Fitting a nanobody to the loops of BbKI

How can one binder satisfy a surface where oily side chains lie beside positive charges? That is the problem posed by this mostly loop-built site on BbKI, a Kunitz-type serine protease inhibitor from Bauhinia bauhinioides. Burying nonpolar groups is generally favorable, but taking water away from a lysine or arginine is costly unless something replaces it.

Target sequence: SVVVDTNGQPVSNGADAYYLVPVSHGHAGLALAKIGNEAEPRAVVLDPHHRPGLPVRFESPLRINIIKESYFLNIKFGPSSSDSGVWDVIQQDPIGLAVKVTDTKSLLGPFKVEKEGEGYKIVYYPERGQTGLDIGLVHRNDKYYLAVKDGEPCVFKIRKATDE

Starting nanobody (VHH): EVQLLESGGGEVQPGGSLRLSCAASGFTFSDYVMSWYRQAPGKQREWVSTIFDDGDTDYAESVKGRFTISRDNAKNTLYLQMSSLRAEDTAVYYCATFDLDGPSVTVDDMYYWGQGTLVTVKP

Structure prediction before any mutation:
């Protein structure tokens, strides 16, 4: 199925930016946080004090205008021309398999977007052909980190960002 | 071995119609995303249209409203119905599929391609 925004319009392949708005547990927005003594904030978190948060772009390796469920994607912060802010999943104690930004974009992207309840979940694939792992929330140190939490996905509505 | 064989090309007058076919073998056709591309002399290969395994379609702006992609999963065949043809549609047309599970170092390595069929729209 075509992935749609809150207005029912197709989510674009790379052209537009979108806020991920959680369907439950407040109105927190995406932000970046430091873990430990990191020089720069690289962990993706939901922050109730950042609304609507940082917008993302979805990028499919297929040459198409729209984003489909169950196809591999890169997800990133920042403009379409930049490869900084690209999401990946990295082992990060004490969080576990945490979503963090990197400067390196994988060819296929390790994520799929899939319908879940009233919105969409993000599914991480460490290897192609394997069962995907749901991205959910890990609560540590008063922060909600996006991380693998299989069977307990965070569910988002996808809202087109018009103010950037 | 994945094989894709295009047919249906030929010469046509402006405003005319053609239907291209692509016979596919060597994979489970109904599970794959199928695409048409084209390459005019002296130009880079350009994307034309895609049909997904669930039947959803997408089109390049230059062909939207004039071309229709379809598939017949029972016959393992991809189609491109072209109408209102223009001189700029003259190109070799290629059938392609994208292998999401295949080994690759680039997006281009993930595509299996046919040998192409020539469409010539007379001036």

Every complex here is a computed model, and every binding outcome is a prediction drawn from it, not a measurement. Residues are numbered sequentially, without an antibody scheme. Each step modifies the parent sequence, meaning the best design so far.

Q: Step 1 introduces L100E, D101Y and P103D in CDR3. Is the variant predicted to be affinity-enhancing, affinity-reducing or neutral?

A: Affinity-enhancing, by prediction. The starting nanobody has no reliable placement on the target. Now its Glu100 rests against target Phe72 and hydrogen-bonds through its backbone to target Arg128. Binder Tyr101 meets target Phe72, Arg128 and Gly129 and hydrogen-bonds to Lys112, while binder Asp103 finds no lasting partner. An acid and an aromatic ring plausibly suit this basic, aromatic patch, though their contributions cannot be separated. All three mutations enter the parent sequence.

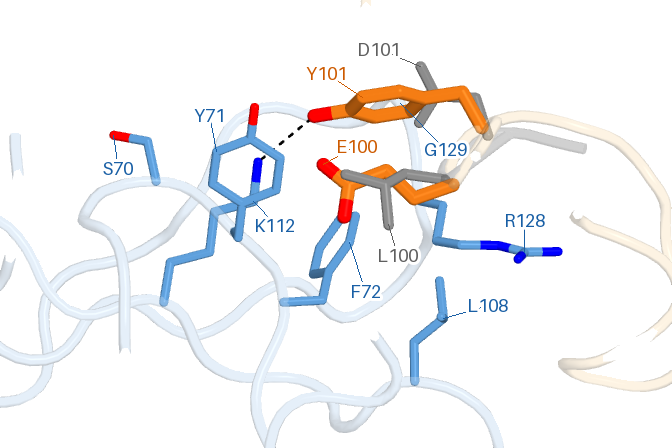
L100E and D101Y near target Phe72, Lys112 and Arg128, with old side chains gray, new ones orange and target residues blue. These views use one predicted model apiece and draw its polar contacts as dashes; the description keeps to bonds found in a majority of the models.

Q: In step 2, are F98D, T106Y and Y111T expected to impair binding?

A: Yes, predicted binding is severely impaired. In the parent sequence, Phe98 nestles against target Pro61, Leu62 and Leu108, Tyr111 hydrogen-bonds to the backbone of target Arg63, and Thr106 grazes target Leu107. The variant cannot be placed reliably and is dropped. Putting a charge against that oily cluster is one likely cause.

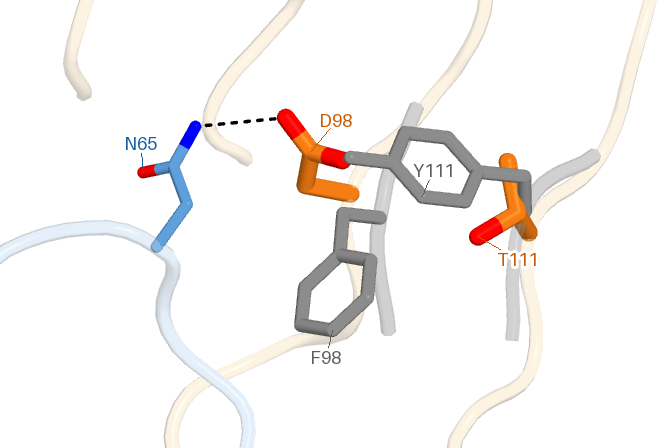
F98D and Y111T with target Asn65, the parent overlaid on the variant's model.

Q: Is the step 3 variant, F98L, E100L and V107I, predicted to bind more strongly?

A: No, it is predicted to bind far more weakly. The parent's Phe98 and Glu100 make the contacts described above, and its Val107 leans on target Pro61 and Leu107. No convincing complex emerges with the replacements, which suggests that hydrophobicity alone cannot substitute for shape or polarity. The parent sequence stands.

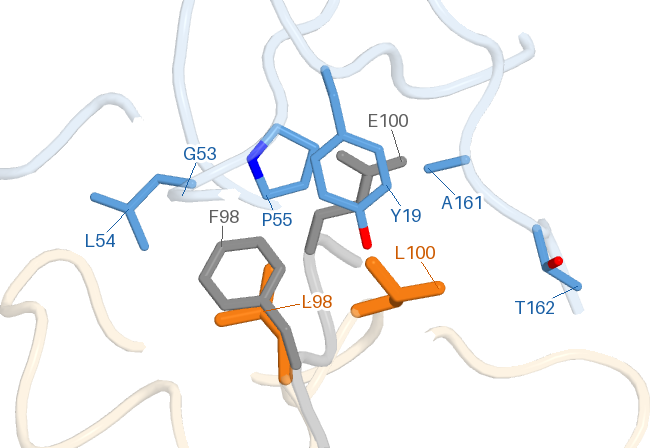
E100L and F98L with target Tyr19, Leu54 and Pro55, the parent overlaid on the variant's model.

Q: Is the step 4 variant, D56M, E100Y and M110Y, a worse predicted binder than the parent sequence?

A: No, it is computed to be about equivalent. In CDR2, Met56 gives up a salt bridge to target Lys68, keeps touching Val2 and reaches Ile66. Binder Tyr100 loses the backbone bond to target Arg128 but spreads across Leu62, Tyr71, Phe72 and Leu108. Binder Tyr110 retains target Leu108 and loses Leu107. Framework contacts with target Arg63 also shift from Trp47 to Tyr37 and Arg45. New packing may offset the lost polar bonds. Nothing is carried forward.

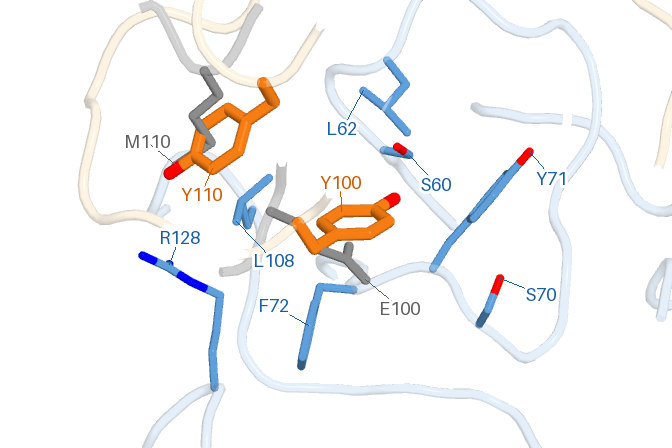
E100Y and M110Y among target Leu62, Tyr71, Phe72 and Leu108.

Q: Would G102L, S104A and M110L, in step 5, strengthen the modelled grip?

A: Yes, they strengthen predicted binding. Binder Leu110 keeps methionine's contacts with target Leu107 and Leu108 and adds Pro61. Binder Leu102 preserves glycine's backbone bond to target Arg128, and Ala104 only brushes target Leu107. Nearby, binder Phe98 gains target Tyr71 and Glu100 gains a hydrogen bond to the backbone of target Phe72, although some CDR2 contacts lapse. A branched side chain at 110 may seat CDR3 better, but no mutation is tested alone. All three are kept.

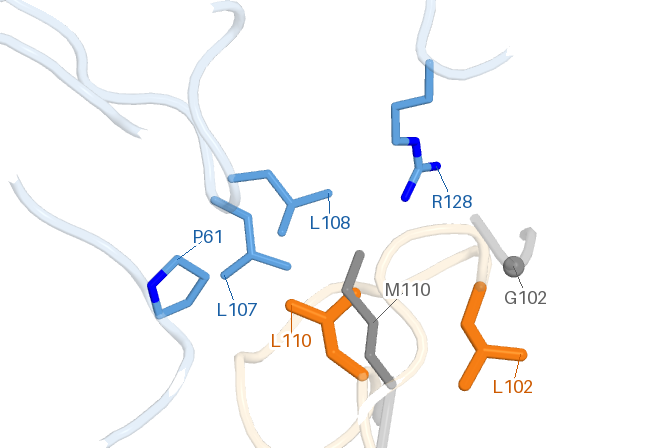
M110L and G102L with target Pro61, Leu107, Leu108 and Arg128.

Q: In step 6, do V33P, E100L and L102G weaken the predicted interaction?

A: Yes, they greatly weaken it in the model. The parent's Val33, in CDR1, touches target Tyr71, and its Glu100 now forms a salt bridge with target Lys112. The variant has no dependable binding arrangement and is discarded. Leucine cannot pair with that charge, and proline may distort CDR1. Glycine at binder position 102 is a less likely culprit, since it makes the same backbone bond in an earlier parent.

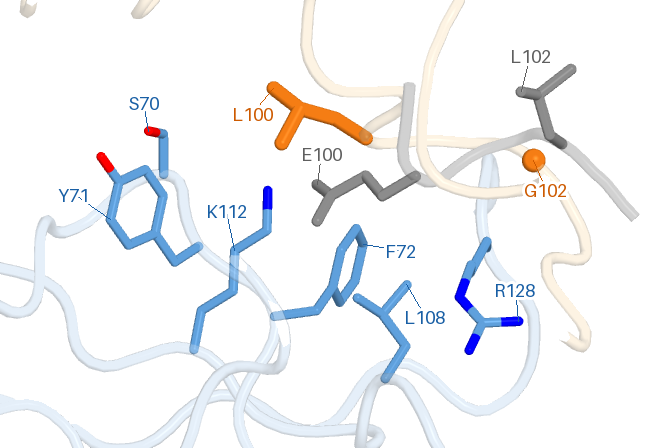
E100L and L102G with target Phe72, Lys112 and Arg128.

Q: Step 7 makes V33L alone. Classify its predicted effect as affinity-enhancing, affinity-reducing or neutral.

A: The prediction is affinity-enhancing. Where valine meets only target Tyr71, binder Leu33 also reaches target Leu62, so the longer side chain probably fills nonpolar space between them. Elsewhere, binder Asp54 regains a hydrogen bond to the backbone of target Ser1, and binder Tyr111 leaves target Leu62. V33L joins the parent sequence.

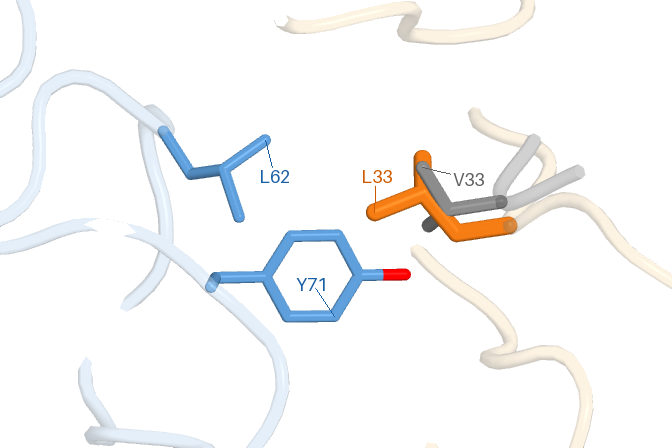
V33L beside target Leu62 and Tyr71.

Q: Does T106W, in step 8, impair predicted binding?

A: No, modelled binding is left essentially intact. Like threonine, tryptophan merely skims target Leu107, so its large ring apparently finds little to cover. Binder Val107 gains contact with that leucine, while binder Asp54 and Asp103 lose bonds to target Ser1 and Arg128, respectively. Threonine stays.

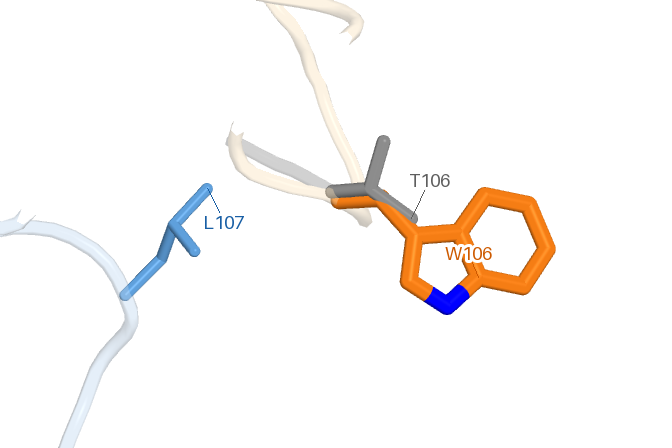
T106W beside target Leu107.

Q: Is the step 9 variant, D54W, predicted to bind more strongly?

A: No, its predicted binding is much weaker. Asp54, in CDR2, pairs with target Lys68 and hydrogen-bonds to the backbone of target Ser1. With tryptophan, the nanobody's placement becomes uncertain. This single mutation is responsible, whether through lost charge, added bulk or both. Aspartate stays.

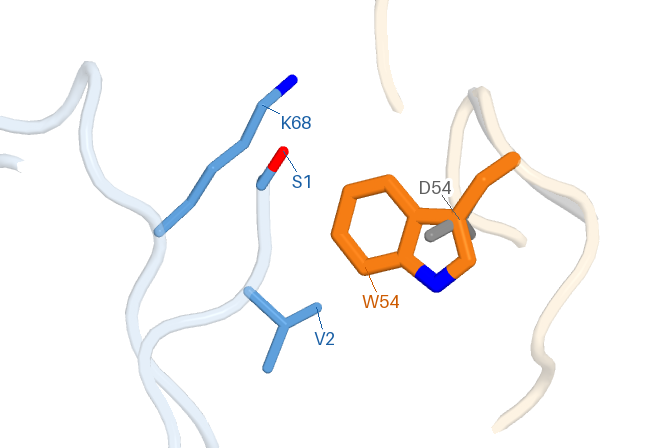
D54W with target Ser1, Val2 and Lys68, the parent overlaid on the variant's model.

Q: Is the step 10 variant, L102A, D103R and V105S, expected to bind worse than the parent sequence?

A: No, it is predicted to be comparable. Binder Ala102 keeps the backbone bond to target Arg128, and Ser105, like valine, hardly meets target Leu107. Binder Arg103 loses aspartate's salt bridge to target Arg128, while Tyr101 regains a hydrogen bond to target Lys112. The bridge therefore seems dispensable or readily compensated. The parent sequence is unchanged.

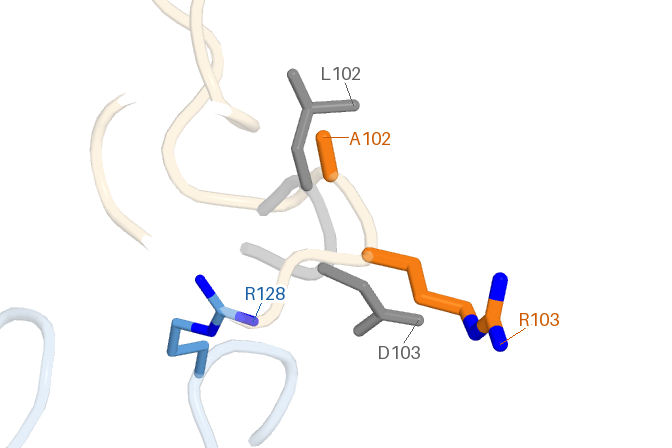
L102A and D103R near target Arg128.

Q: Would E100L, V107I and L110A, in step 11, tighten the modelled grip?

A: No, they sharply weaken the predicted grip. Leucine cannot reproduce the side-chain bonds from binder Glu100 to target Lys112 and Phe72. Alanine shortens binder Leu110, which covers target Leu107 and Leu108, and isoleucine enlarges binder Val107 beside target Pro61. Any of these could contribute, and no trustworthy complex remains to distinguish them. None is kept.

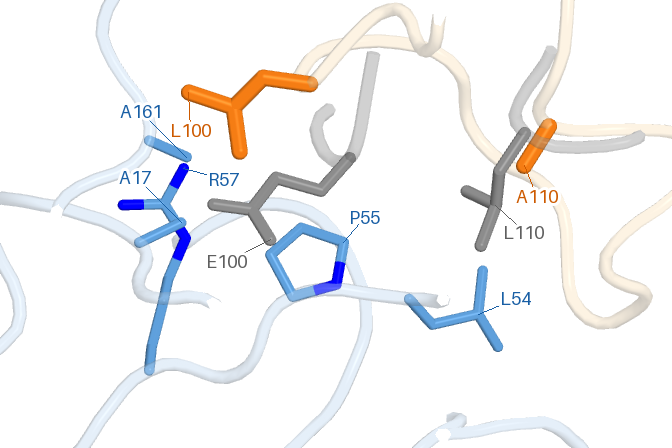
E100L and L110A with target Leu54, Pro55 and Arg57, the parent overlaid on the variant's model.

Q: In step 12, do E100L, T106F and V107A weaken the computed interaction?

A: Yes, it is predicted to be far weaker. The binder again loses the carboxylate of Glu100, shrinks its side chain facing target Pro61, and lacks a credible placement. Because binder position 106 tolerates tryptophan, phenylalanine there is the least likely cause. The parent sequence stands.

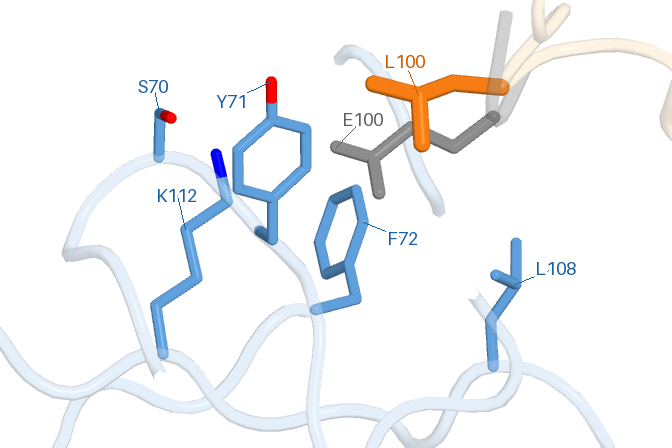
E100L with target Tyr71, Phe72 and Lys112.

Q: Step 13 makes T106S. Is that predicted to be affinity-enhancing, affinity-reducing or neutral?

A: Neutral, by prediction. Serine has the same glancing contact with target Leu107, suggesting that threonine's methyl group adds little. The bonds lost in step 8 lapse here too, while binder Tyr101 gains target Gly129. The mutation is not adopted.

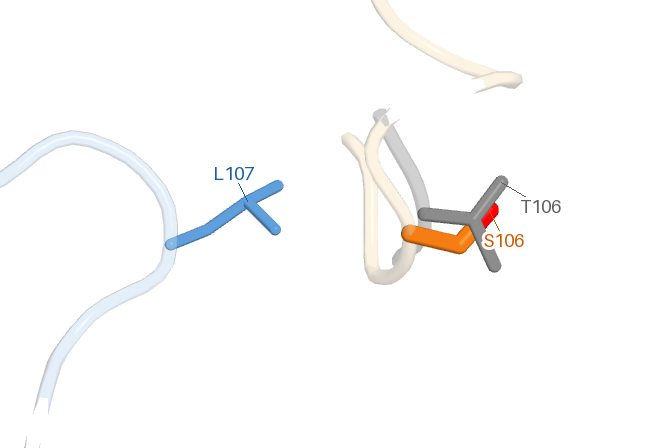
T106S beside target Leu107.

Q: In step 14, are E100V, T106I and V107M expected to impair binding?

A: Yes, predicted binding is heavily impaired. Valine has neither the reach nor the charge with which binder Glu100 engages target Lys112, and methionine may fit less well than binder Val107 against target Pro61. Binder Thr106 has little contact to lose. These remain inferences, since the variant has no well-defined position on the target. It is set aside.

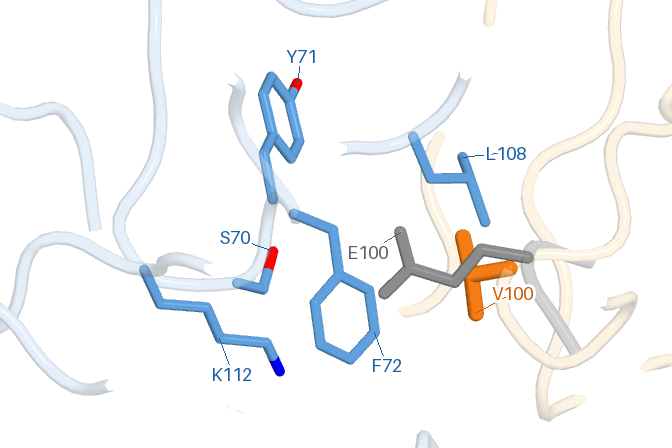
E100V with target Tyr71, Phe72 and Lys112.

The best design overall is the step 7 variant, carrying V33L, L100E, D101Y, G102L, P103D, S104A and M110L. It is predicted to bind far better than the starting nanobody, with moderate confidence in its interface.

Final sequence: EVQLLESGGGEVQPGGSLRLSCAASGFTFSDYLMSWYRQAPGKQREWVSTIFDDGDTDYAESVKGRFTISRDNAKNTLYLQMSSLRAEDTAVYYCATFDEYLDAVTVDDLYYWGQGTLVTVKP

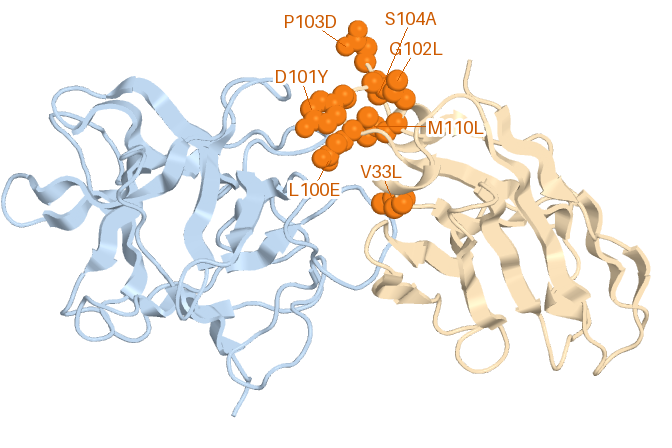
The whole final complex, with the target pale blue, the binder pale orange and side chains that differ from the start as orange spheres.

Against BbKI, the predictions favor nonpolar packing combined with well-placed acids. Binder Leu33 and Phe98 cover target Leu62 and Tyr71, while binder Val107 and Leu110 cover target Pro61, Leu107 and Leu108. Binder Tyr101 lays a ring against target Phe72 and Arg128. Binder Trp47, Thr50 and Phe52 gather around target Ile64, though they are never varied. Among the acids, binder Asp54 and Asp56 face target Lys68, and binder Glu100 faces target Lys112.

Leucine at 33 and aspartate at 54 have the most direct support. At binder position 100, glutamate is favored and tyrosine is tolerated in one combination, whereas every design with leucine or valine fares poorly, always alongside other differences. Binder position 102 bonds through its backbone, and positions 103, 105 and 106 appear permissive. The predictions argue against tryptophan at 54 and aliphatic residues at 100 and, less certainly, against proline at 33, replacing Phe98 or Val107, or shortening Leu110.